# Design review: a minibinder for a sterol-binding domain protein

The starting design is a helical, 68-residue minibinder set against a methionine-rich surface of a sterol-binding domain protein from the Bacteroidota/Chlorobiota group. All structures and outcomes here are computational predictions, and real binding could differ.

Target sequence: MPKYTSIPEVLESYKERFLPDQAAGVEGVVQLNLTGEGGGEYYMVIKDGTLEIKEGKHENPTVTVTTSAENWLKINNGEANPMSLMMMGKLKVSGSLPMAMKFQSLFRMG

Starting design: ENLYRQFFSPLFELFKREHPELVARLKHDADKLYDEFVDFMRNENGNELDDESLREARKFVEERVASQ

The binder's first helix lays L3, Y4, F7, F8, P10, L11 and L14 across the target's M83, M86, M87, L97, P98 and M101. Further along, binder residues N45, N47, E48, D50 and S53 hydrogen-bond to the target backbone at M86, V93, G95 and L97. Each variant is compared with the parent sequence, meaning the best design up to that point, and every replacement is in the binder.

## L3M + D50Q

L3M + D50Q scores far below the parent sequence. In the parent, L3 touches the target's M101, while loop residue D50 shares a backbone hydrogen bond with the target's G95. The variant cannot be placed reliably, and the two replacements' effects cannot be separated.

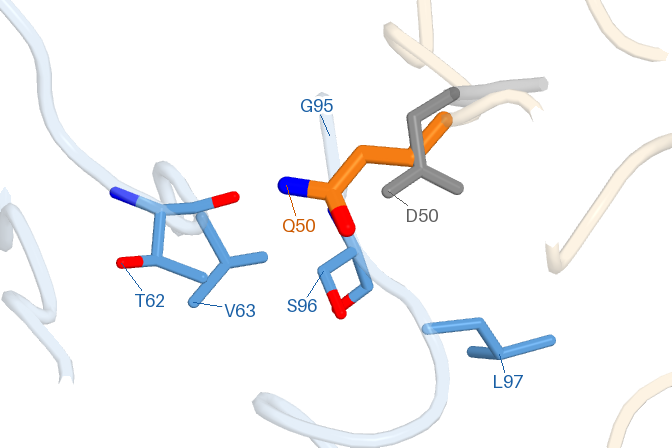
D50Q, overlaid on the parent's pose near target residues T62, V63, G95, S96 and L97, with the old side chain gray, the new one orange and the target blue. These views use one predicted model apiece and draw its polar contacts as dashes; the text counts only contacts that most of the models share.

## L14I

L14I is a poorer predicted binder. Leucine in the first helix rests against the target's M87, and with isoleucine the pose becomes uncertain. Both are hydrophobic, so branching next to the backbone may suit this helical position less well.

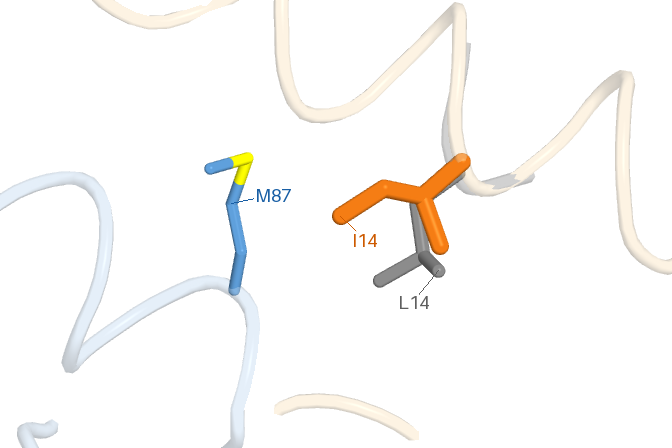
L14I beside the target's M87.

## N45K

N45K outperforms the parent by a wide margin in silico. Asparagine in the third helix hydrogen-bonds to the target backbone at M86. Lysine bonds to the backbone of M87 instead and also lies against that residue, so its long carbon chain and terminal amine probably supply packing and a hydrogen bond together. N45K is carried forward.

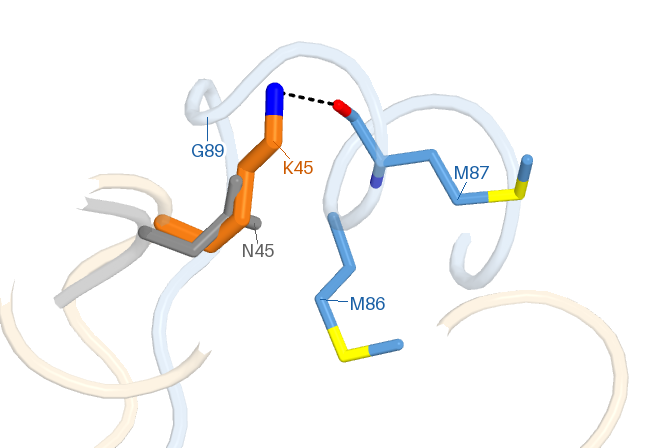
N45K with target residues M86, M87 and G89.

## D50E

D50E ranks much worse. Glutamate keeps the charge, the backbone bond to the target's G95 and the contacts with G95 and S96, so these do not explain the drop. The shorter aspartate may stabilize the turn into the fourth helix.

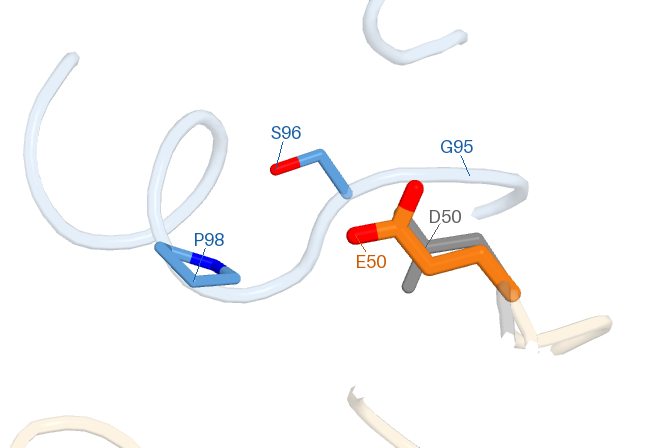
D50E with target residues G95, S96 and P98.

## P10L + K45Y

The pair P10L + K45Y is greatly inferior by the score, and its placement is unreliable. It removes both the proline touching the target's M83 and M87 and the lysine bonded to M87. Either loss could be responsible.

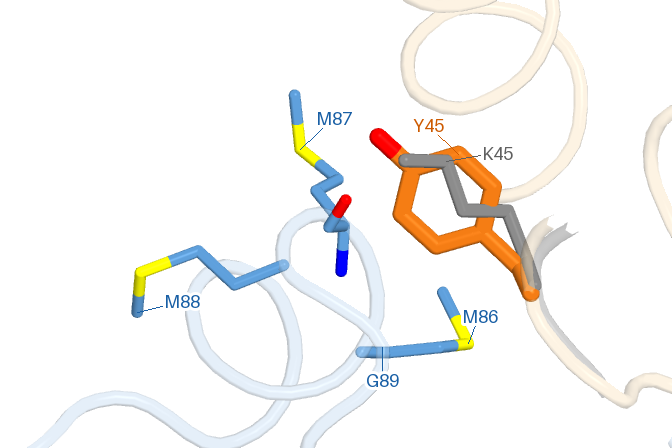
K45Y, overlaid on the parent's pose near target residues M86, M87, M88 and G89.

## F7E

With F7E, the design is a far poorer predicted binder and has no dependable pose. The parent's phenylalanine touches the target's M83, M86, L97 and M101. Glutamate likely fails because it puts a charge amid these nonpolar side chains.

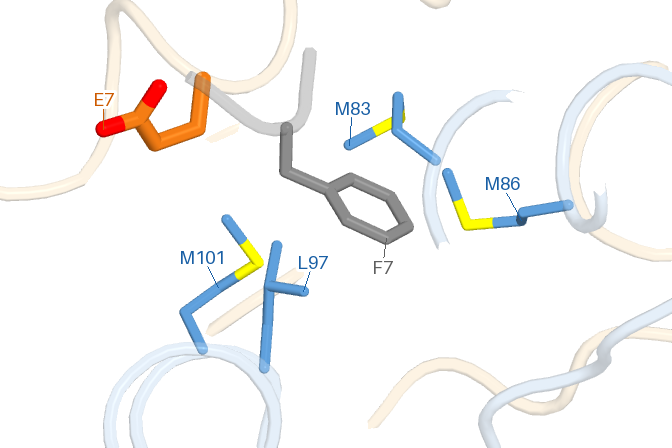
F7E, overlaid on the parent's pose among target residues M83, M86, L97 and M101.

## L49S + S53Q

L49S + S53Q underperforms heavily in silico, leaving the binding arrangement unresolved. In the parent, L49 only grazes the target's V93, G95 and L97, while S53 hydrogen-bonds to the L97 backbone. Leucine may support the loop, or glutamine may be too long to stand in for serine.

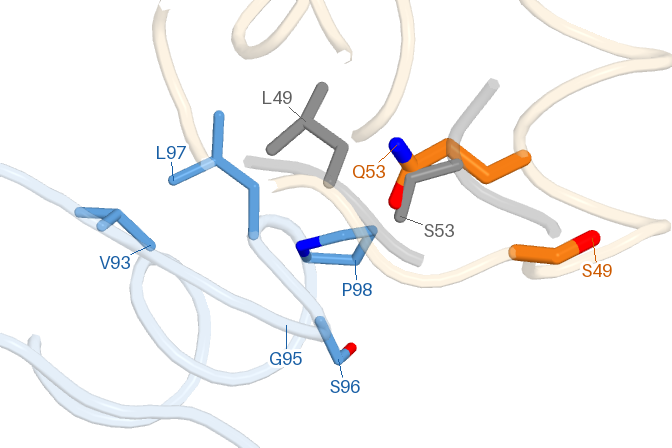
L49S + S53Q with target residues V93, G95, S96, L97 and P98.

## P10I + N47Q

P10I + N47Q scores far below the parent. Isoleucine keeps proline's contacts with the target's M83 and M87. Glutamine retains the bond to the target's V93 and adds one to the L91 backbone, but loses contact with M86; binder E48 also reaches the target's S94. The added contacts do not bring a gain, though neither replacement can be blamed alone.

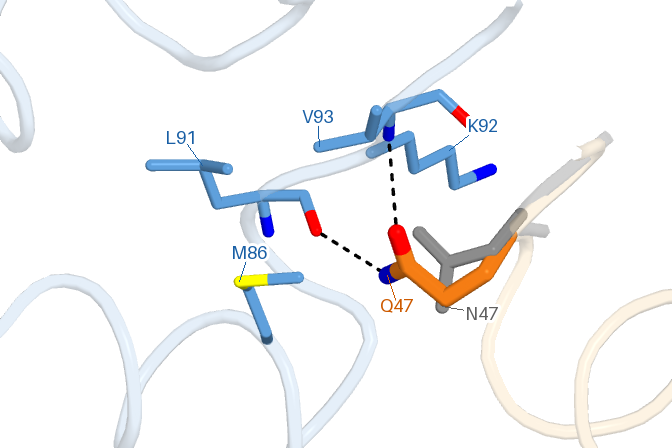
N47Q with target residues M86, L91, K92 and V93.

## N47I

N47I is a better predicted binder. Isoleucine stays against the target's M86 but gives up asparagine's hydrogen bond to V93. The binder's G46 now bonds to V93, backbone to backbone, and E48 touches the target's S94. The loop seems to gain a nonpolar partner for methionine while its main chain takes over the bonding. N47I joins the parent sequence.

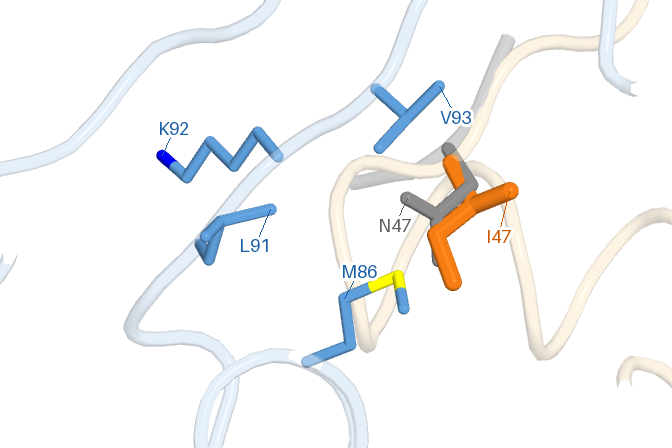
N47I with target residues M86, L91, K92 and V93.

## E48F + D50P

E48F + D50P ranks far worse, with no trustworthy pose. The parent's E48 pairs its backbone with the target's V93 and G95, and D50 pairs with G95. Proline lacks a backbone NH and could disrupt this pattern, but phenylalanine may also contribute.

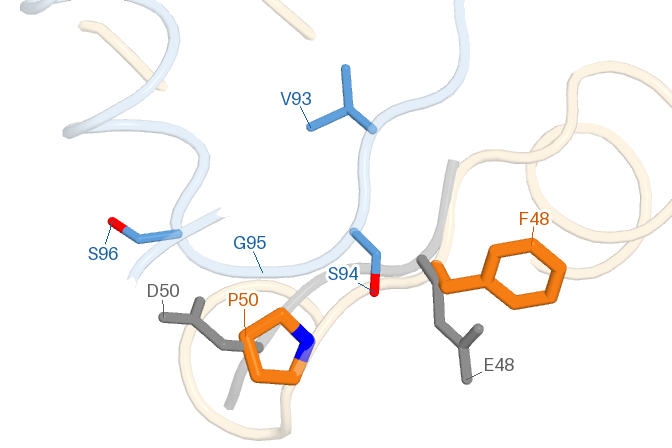
E48F + D50P along target residues V93, S94, G95 and S96.

## K45E

K45E is a much poorer predicted binder and cannot be positioned with confidence. Lysine donates a hydrogen bond to the target's M87 backbone. Glutamate's carboxylate cannot do so, and may be repelled by the carbonyl oxygens there.

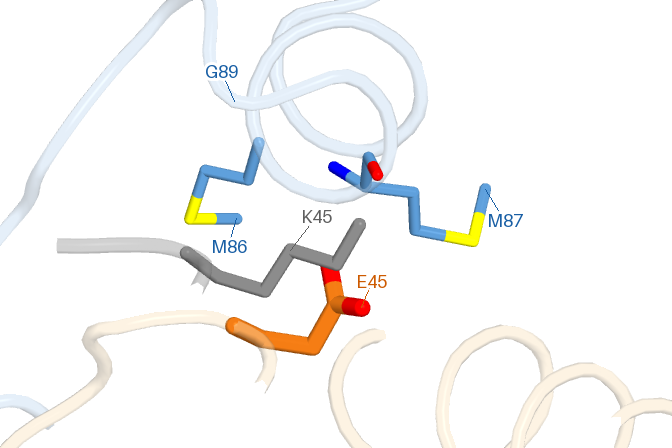
K45E with target residues M86, M87 and G89.

## L3Q + K45D

Combining L3Q + K45D gives a design far inferior by the score, with an uncertain pose. Both residues change at target contacts, L3 at M101 and K45 at M87. Another acid at position 45 echoes K45E, although the share due to L3Q is unknown.

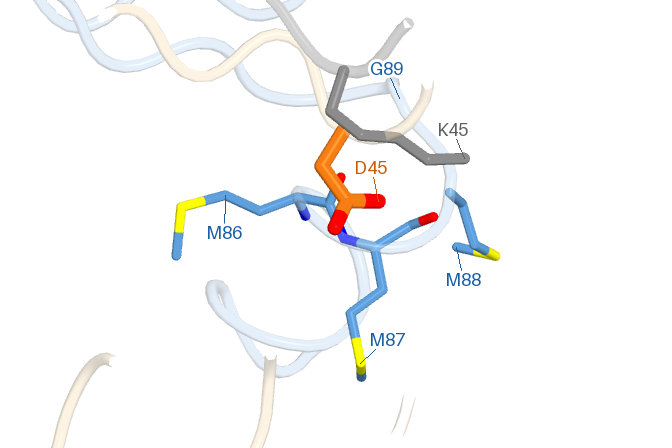
K45D with target residues M86, M87, M88 and G89.

## D50T

D50T scores far below the parent. Threonine still touches the target's G95, but loses the backbone bond to it and the contact with S96. Binder S53 also loses its bond to the target's L97, suggesting that aspartate helps align this whole stretch.

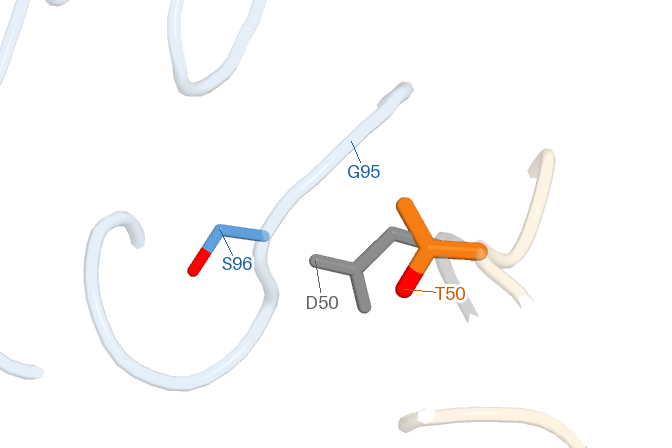
D50T beside target residues G95 and S96.

## K45G

K45G underperforms sharply in silico and yields no reliable placement. Glycine has no side chain to bond or pack with the target's M87, and it may loosen the helix. Simply avoiding a negative charge here appears insufficient.

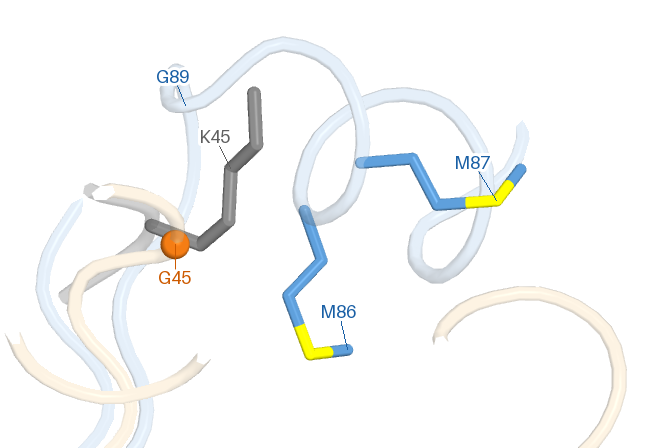
K45G with target residues M86, M87 and G89.

## I47L

I47L ranks worse. Leucine keeps the contact with the target's M86 and adds V93, while binder L11 also meets M86. These gains do not account for the result; isoleucine's branched shape may better suit the extended loop.

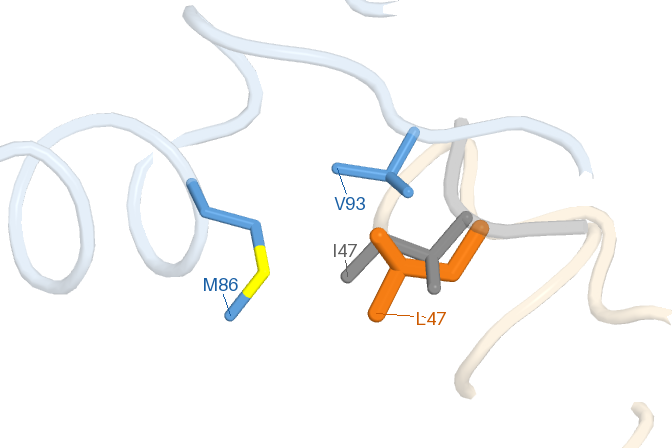
I47L with target residues M86 and V93.

## L3E + Y4F

L3E + Y4F scores above the parent. Glutamate touches the target's M101, as leucine did. Phenylalanine keeps tyrosine's contacts with the target's L97 and P98 and extends to M101. Dropping the hydroxyl may suit this nonpolar patch, but neither replacement is tested alone. Both are carried forward.

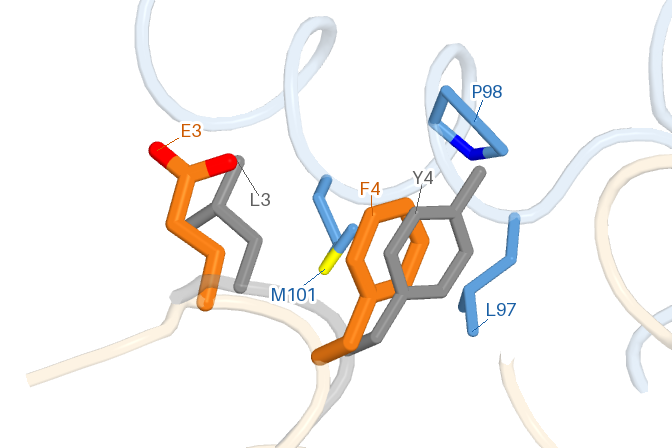
L3E + Y4F with target residues L97, P98 and M101.

## L11T

L11T is inferior by the score. Threonine still touches the target's M87, but binder P10 loses M83 and M87, and F4 loses M101. New contacts from binder F7 to M87 and L49 to L97 apparently do not compensate. The smaller, more polar side chain may let the first helix shift.

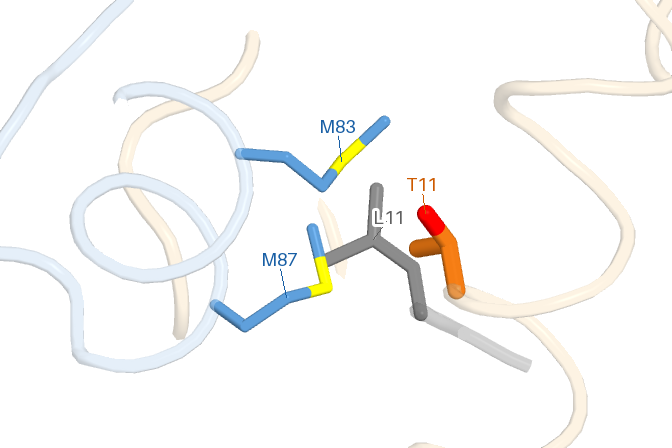
L11T near target residues M83 and M87.

## D50K

D50K is a far poorer predicted binder. Lysine touches the target's G95 but loses the backbone bond and the S96 contact, even as binder L49 and S53 gain packing against the target's L97. Since glutamate also fares badly, charge reversal is unlikely to be the whole explanation.

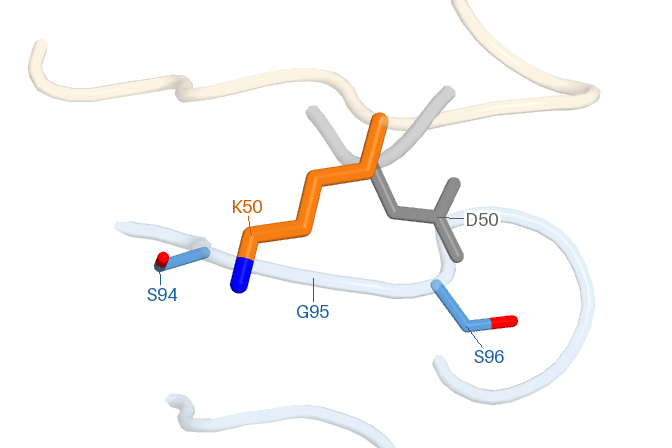
D50K with target residues S94, G95 and S96.

## The final design and what the target wants

The best design carries L3E + Y4F + N45K + N47I. It ranks far better than the start, and its interface is predicted with confidence.

Final sequence: ENEFRQFFSPLFELFKREHPELVARLKHDADKLYDEFVDFMRNEKGIELDDESLREARKFVEERVASQ

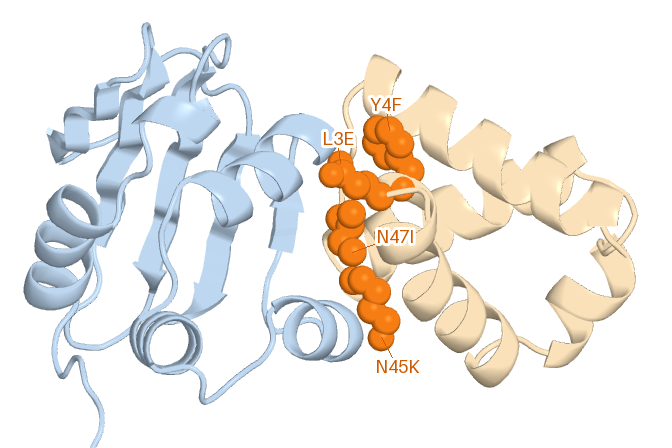
The final complex, with the target pale blue, the binder pale orange and side chains that differ from the start as orange spheres.

The predictions favor a nonpolar first helix covering the target's M83, M86, M87, L97, P98 and M101. On the binder, that means phenylalanine at 7 and leucine at 11 and 14, with glutamate at 3 and phenylalanine at 4 favored as a pair. F8 and P10 complete this face, though F8 is never varied and P10 changes only alongside other residues.

They also favor close engagement of the target's backbone. Binder position 45 does best with lysine, a long hydrogen-bond donor that reaches the target's M87. Position 47 prefers isoleucine against the target's M86, while the backbones of binder G46, E48 and D50 pair with the target's V93 and G95. Position 50 does best with aspartate, and S53 adds a bond to the target's L97.

The predictions disfavor an acid at binder position 7, an acid or glycine at 45, threonine at 11 and every tested departure from D50. Even conservative swaps deserve caution, since L14I, I47L and D50E all lose ground.